User: The target is a dinitrogenase iron-molybdenum cofactor biosynthesis domain-containing protein from Methanobacteriaceae.

Target sequence: MKIAVASSDQINTDHFGRARGFAIYQWNGDEVEFIEYMENNINPEEKHQWQEGLNILGDCEVIIASQAGMKAKYGIKKANLKLVEDEGTIEEVLERFIKHEKFMSKL

Starting minibinder: QEIELDAEEKEIVRQGMIAFYRAANARVAKEIGEDPSDYTGENEFYIDPRAALRVQEYLLNVIPARRAAAQ

This is the structural model for those sequences.
């Protein structure tokens, strides 16, 4: 499973539409491994640039962001991606997501 | 918490999480202009993990009290 975390500084989770890029992780069901940081070529002054972020995440299954606007949520849903809205460091948000997924898998 | 659940207890917890996800995704569906009734809670699009973990903790804490009351 590939997980994209919206982040501008590669330490903290950021807003989906305004993040400078996405930290890409591979989760094998047990461990998570950093793959790459993908820069997002968005002009922060333009509206609706969330579409560019969505296009570069082609093979990701899960997006973690501190916020996503209404139209971005719609686009993510239409792309059959899962949106995780959470705040904190990348490490903290990944830990919470994985803890949750492991719990659900045992039910 | 690390409690071992039997099958009935797992189903209670599973149904509680499904109900939570159904409600949360129905609210997001309304925000984005989709029909809230299309969301069942079993194939969630939207997750708030902090809220989900709080609900999980609540459901797990009910199990020990339920066992004690049944003694």
């Amino acid at each position: 499973m590939k997980i994209a975390v919206a982040s501008s500084d590669q330490i903290n989770t950021d807003h989906f539409g305004r993040a400078r890029g996405f930290a890409i992780y591979q989760w094998n069901g047990d461990e998570v491994e950093f793959i790459e940081y993908m820069e997002n070529n968005i002009n922060p002054e333009e509206k609706h640039q969330w579409q560019e972020g969505l296009n570069i995440l082609g093979d990701c299954e899960v997006i973690i962001a501190s916020q996503a606007g209404m139209k971005a949520k719609y686009g993510i849903k239409k792309a059959n991606l899962k949106l995780v809205e959470d705040e904190g460091t990348i490490e903290e948000v990944l830990e919470r997501f994985i803890k949750h997924e492991k719990f659900m898998s045992k039910l | 918490q690390e409690i071992e659940l039997d099958a009935e207890e797992k189903e209670i917890v599973r149904q509680g999480m499904i109900a939570f996800y159904r409600a949360a995704n129905a609210r997001v569906a309304k925000e984005i202009g989709e029909d809230p009734s299309d969301y069942t809670g079993e194939n969630e699009f939207y997750i708030d993990p902090r809220a989900a973990l709080r609900v999980q903790e609540y459901l797990l804490n009910v199990i020990p009290a339920r066992r004690a009351a049944a003694q």

Advisor: All structures and binding changes here are computed predictions, not measurements.

User: The first round is Q56M. The binder's Gln56, in helix 2, rests on the target's Phe103. Is predicted binding weaker or stronger?

Advisor: Neither, so the starting design is the current lead. Met56 reaches the target's His100 and Met104 as well, without evident benefit.

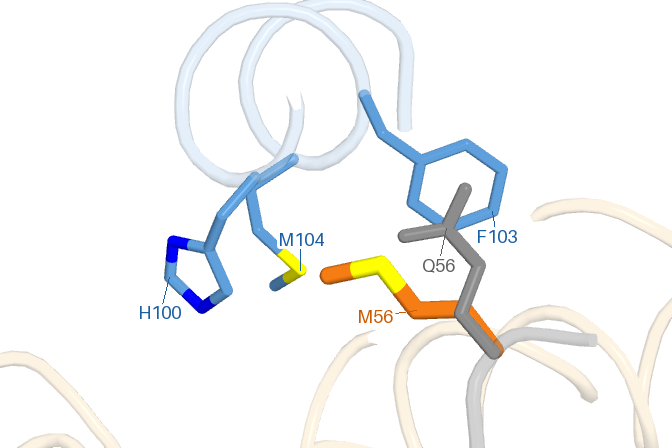
Q56M beside His100, Phe103 and Met104, with the old side chain gray, the new one orange and target residues blue. The close-ups each come from a single predicted structure, whose polar contacts are dashed; a bond that most other predictions lack is treated as absent in the text.

User: Binder Lys10, in helix 1, grazes the target's Lys106 and Leu107. Would K10Q improve on the current lead?

Advisor: No, the predicted change is lateral. Gln10 hydrogen-bonds to the Lys106 backbone, so a neutral donor seems acceptable here.

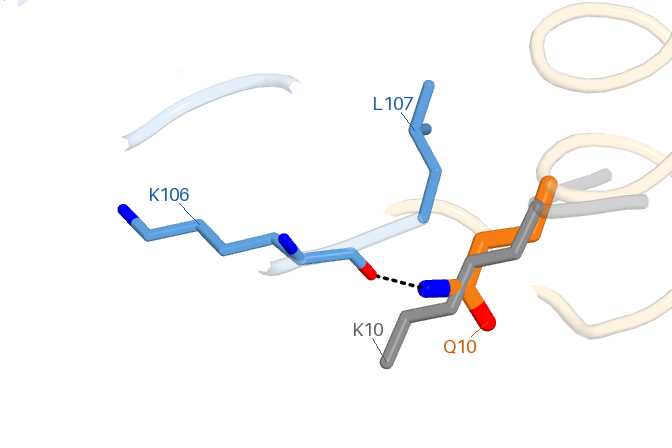
K10Q with target Lys106 and Leu107.

User: Binder loop residue Phe45 lies against the target's Lys73, Ile76 and Lys77, and pairs backbones with Leu83. Does F45W bind less well?

Advisor: No, just as well in the model. Trp45 trades Ile76 for packing against Leu83 and keeps the backbone bond, which may matter more than ring size.

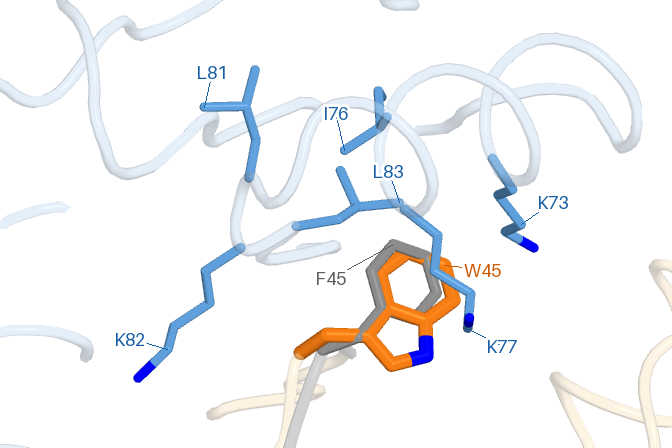
F45W with target Lys73, Ile76, Lys77 and Leu83.

User: Binder Tyr46 touches the target's Leu83 and hydrogen-bonds to Glu85. Weaker or stronger with Y46N?

Advisor: Neither, by prediction. Asn46 loses the packing but keeps the hydrogen bond, suggesting the ring is dispensable.

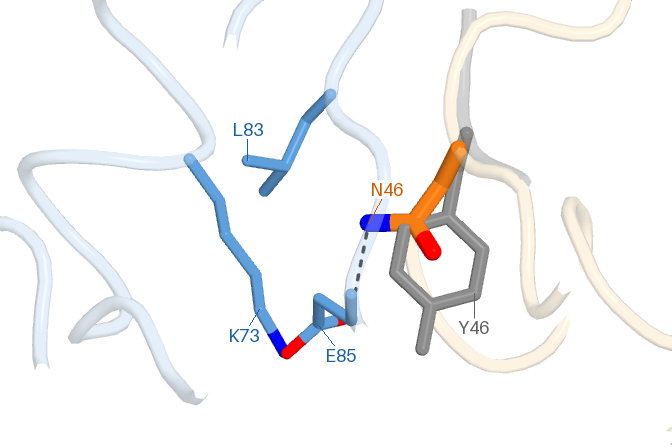
Y46N with target Leu83 and Glu85.

User: Binder loop residue Glu44 forms a salt bridge with the target's Lys82 but sits near Glu101, while Gln56 touches Phe103. Would E44N+Q56E be an improvement?

Advisor: Yes, a predicted improvement, and it becomes the current lead. Asn44 bonds to Lys82 through the backbone, and Glu56 adds a hydrogen bond to His100. That bond or relief from repulsion by Glu101 could help, but the replacements arrive together, so neither can be credited alone.

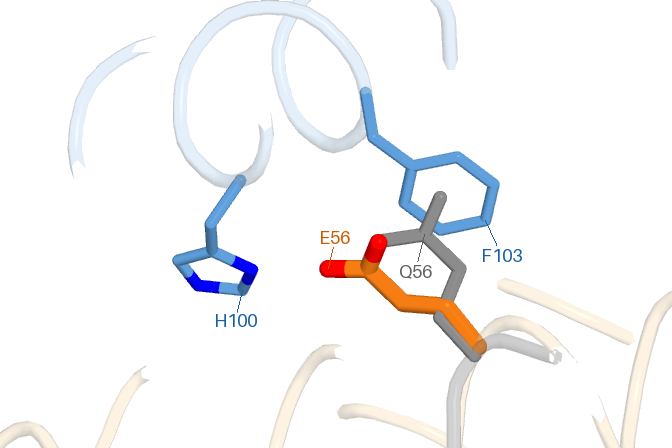
Q56E with target His100 and Phe103.

User: Binder Glu31, in helix 1, now only brushes the target's Met70 and Lys73. Does E31D bind less well?

Advisor: No, it is expected to bind equally well. Asp31 only skims Met70, and there was probably little to lose.

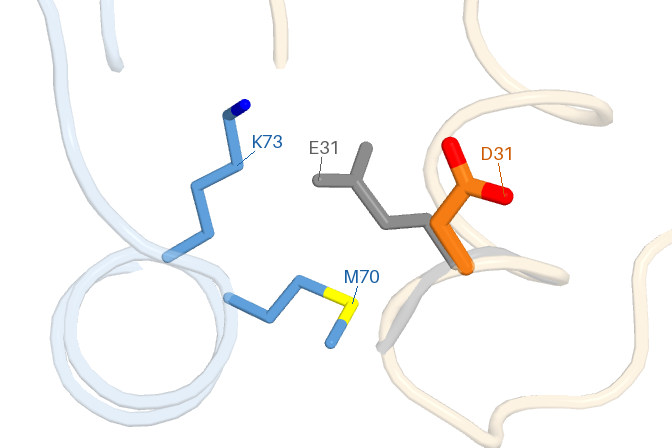
E31D with target Met70 and Lys73.

User: Binder Met17, in helix 1, nestles against the target's Met104. Weaker or stronger with M17Y?

Advisor: Weaker, as modelled. Tyr17 touches His100, Phe103 and Met104, but the binder's Pro49 and Leu53 lose contacts along that target helix. The rigid ring may crowd the interface.

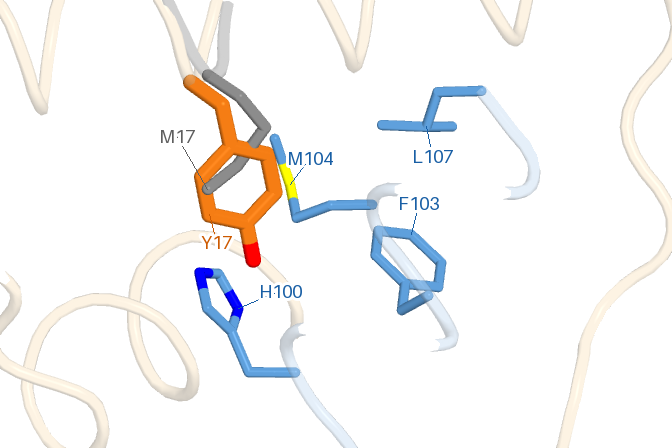
M17Y with target His100, Phe103 and Met104.

User: Would replacing that same Met17, against target Met104, improve the current lead if the replacement is M17G?

Advisor: No, it is a large predicted setback. Gly17 has no lasting target contact, and glycine tends to destabilize helices. Together with tyrosine, this suggests a need for a flexible, medium-sized hydrophobic side chain.

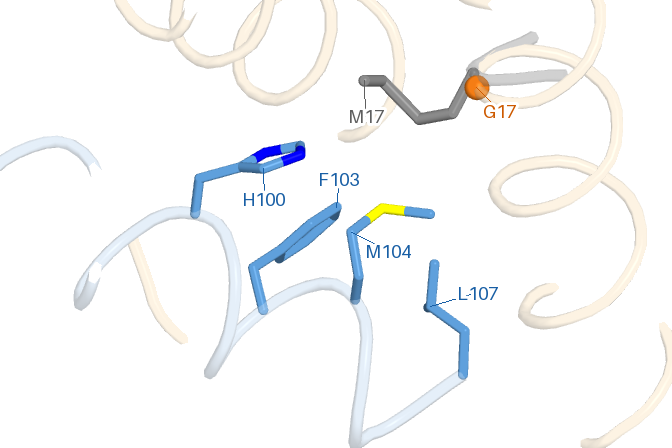
M17G with target His100, Phe103 and Met104.

User: Binder Val28, in helix 1, just reaches the target's Lys73. Does V28P bind less well?

Advisor: No, the prediction is about level. Pro28 makes no persistent contact. The position seems peripheral, though proline in a helix remains a folding risk.

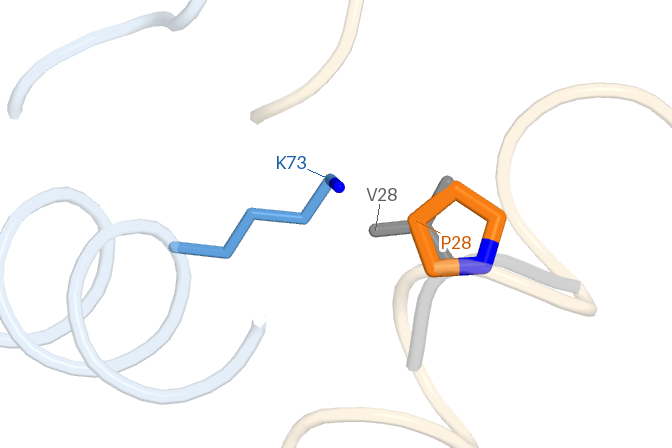
V28P with target Lys73.

User: Binder Val13, in helix 1, meets the target's Phe103 and Leu107, and Tyr46 meets Leu83 and Glu85. Weaker or stronger with V13I+Y46E?

Advisor: Predicted weaker. Ile13 keeps the same partners. Glu46 gains a salt bridge with Lys73, but loses the hydrogen bond to Glu85 and puts a like charge beside it. That could explain why asparagine was tolerated, although Ile13 may also contribute.

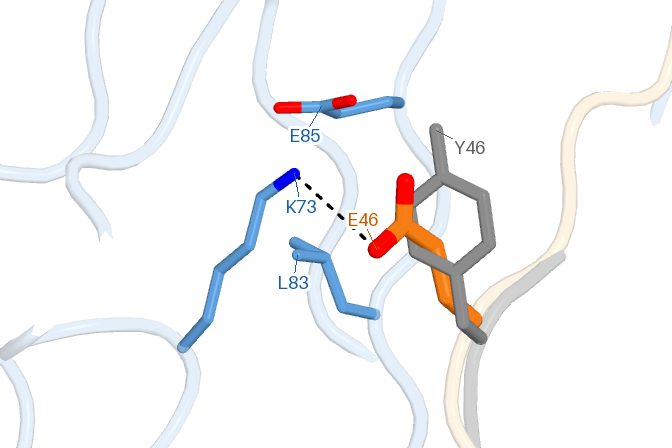
Y46E with target Lys73, Leu83 and Glu85.

User: Binder loop residue Ile47 sits on the target's Val84 and pairs backbones with Leu83 and Glu85. Would I47L improve the current lead?

Advisor: Yes, computed binding improves, and the replacement is carried forward. Leu47 loses the Glu85 bond here but adds packing against Lys82 and Phe97, while its neighbor Phe45 gains contacts too. Branching farther from the backbone may let leucine fit this hydrophobic patch better.

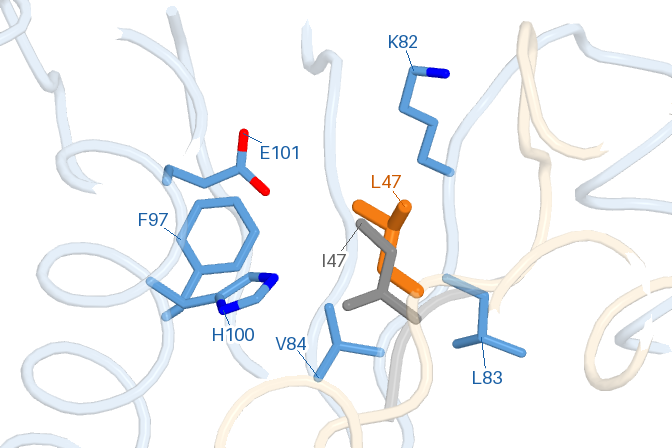
I47L with target Lys82, Val84 and Phe97.

User: Binder Lys10 now hydrogen-bonds to the target's Lys106 backbone and leans on Leu107. Does K10E bind less well?

Advisor: Yes, far less well in the prediction. Glu10 still touches Leu107, but the hydrogen bond is gone. Unlike lysine or glutamine, glutamate cannot donate to a backbone carbonyl, and the target's nearby C-terminus may repel it.

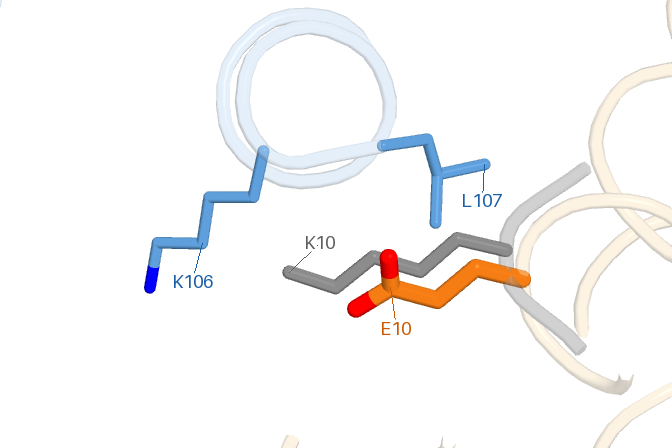
K10E with target Lys106 and Leu107.

User: Binder Leu59, in helix 2, contacts the target's Phe103. Weaker or stronger with L59F?

Advisor: Neither, in the model. Phe59 makes no stable contact, while the binder's Met17 picks up Phe103, perhaps compensating.

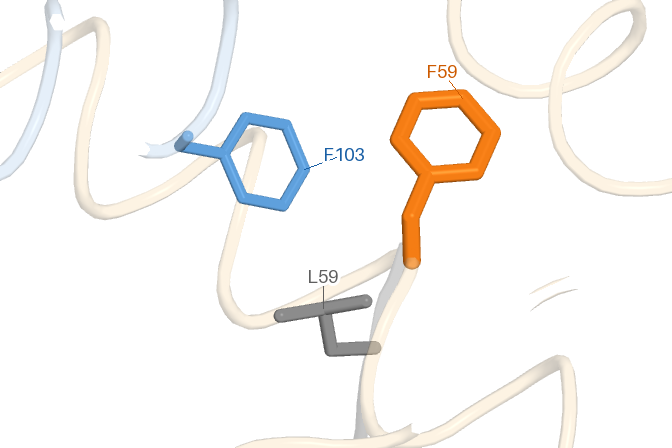
L59F with target Phe103.

User: Binder Tyr21, in helix 1, hydrogen-bonds to the target's His100. Would Y21K be an improvement?

Advisor: No, a predicted setback. Lys21 also bonds to His100 and packs against it, so the contacts offer no clear explanation. Burying a charge in place of a ring may be costly.

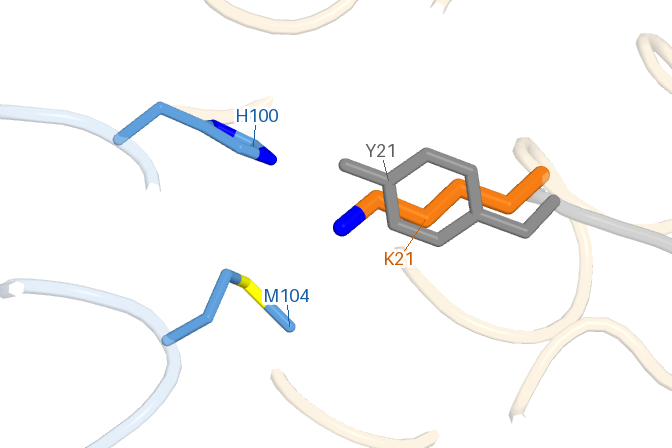
Y21K with target His100 and Met104.

User: Binder Ile32, in helix 1, fits against the target's Met70, Lys73 and Tyr74. Does I32A bind less well?

Advisor: Yes, it is expected to bind much less well. Ala32 keeps only Tyr74, and the binder's Phe45 loses packing too. Isoleucine's bulk probably anchors this end of the interface.

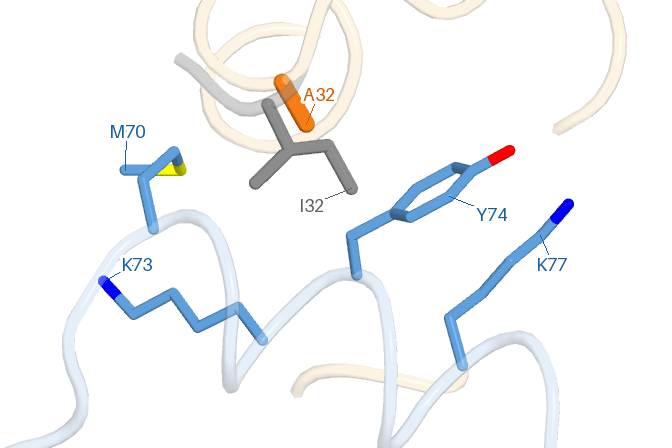
I32A with target Met70, Lys73 and Tyr74.

User: Binder Pro64, in helix 2, has no regular contact with the target. Weaker or stronger with P64L?

Advisor: Stronger by prediction, making this the current lead. Leu64 also stays clear of the target. Elsewhere, the binder's Met17, Tyr21 and Tyr39 gain contacts while Phe45 loses some. Any benefit is presumably indirect, perhaps from a more regular helix.

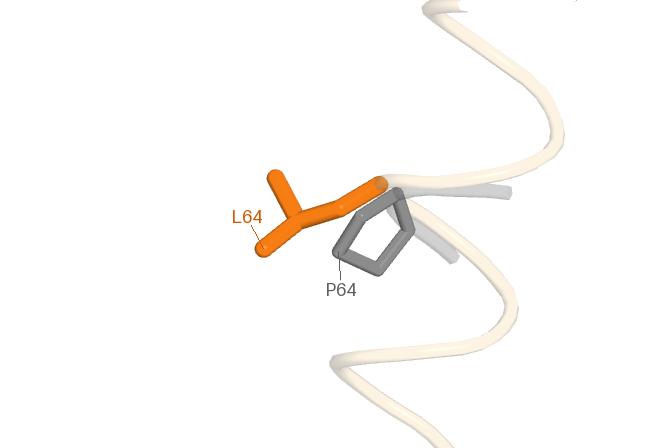
P64L, with no target residue close enough to draw.

User: Binder Glu56 hydrogen-bonds to the target's His100 and packs against it and Phe103. Would E56M improve the current lead?

Advisor: No, the modelled change is lateral, so Glu56 stays. Met56 gives up the hydrogen bond and adds Met104, suggesting that packing can stand in for that bond.

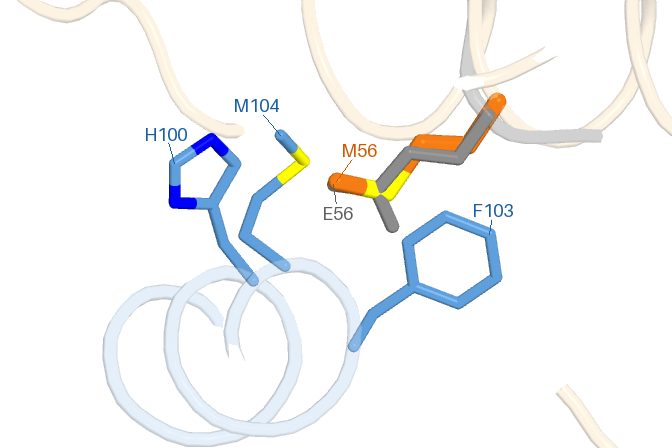
E56M with target His100, Phe103 and Met104.

User: Which design is best overall?

Advisor: The one carrying E44N+I47L+Q56E+P64L, predicted to bind far better than the start.

Final sequence: QEIELDAEEKEIVRQGMIAFYRAANARVAKEIGEDPSDYTGENNFYLDPRAALRVEEYLLNVILARRAAAQ

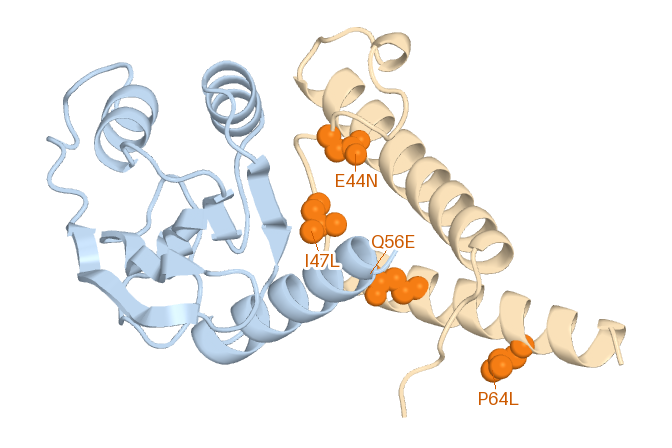
The final complex, with the target pale blue, the binder pale orange and side chains that differ from the start as orange spheres.

User: What does this target want from a binder?

Advisor: The predictions favor hydrophobic packing in three places: binder Ile32 against the target's Met70, Lys73 and Tyr74, binder Leu47 against Val84 and Phe97, and binder Met17 against Phe103 and Met104. Between the helices, the backbone of binder residues 45 and 47 pairs with the target strand at Leu83 and Glu85.

They also favor a hydrogen-bond donor at binder position 10, tyrosine at 21 facing the target's His100, and leucine over proline at 64. Position 45 accepts either aromatic tried, 46 accepts tyrosine or asparagine, and 56 accepts glutamine, glutamate or methionine. Asn44 is supported only in combination with Glu56.

They argue against alanine at 32, glycine or tyrosine at 17, glutamate at 10, lysine at 21 and, less certainly, an acid at 46 beside the target's Glu85.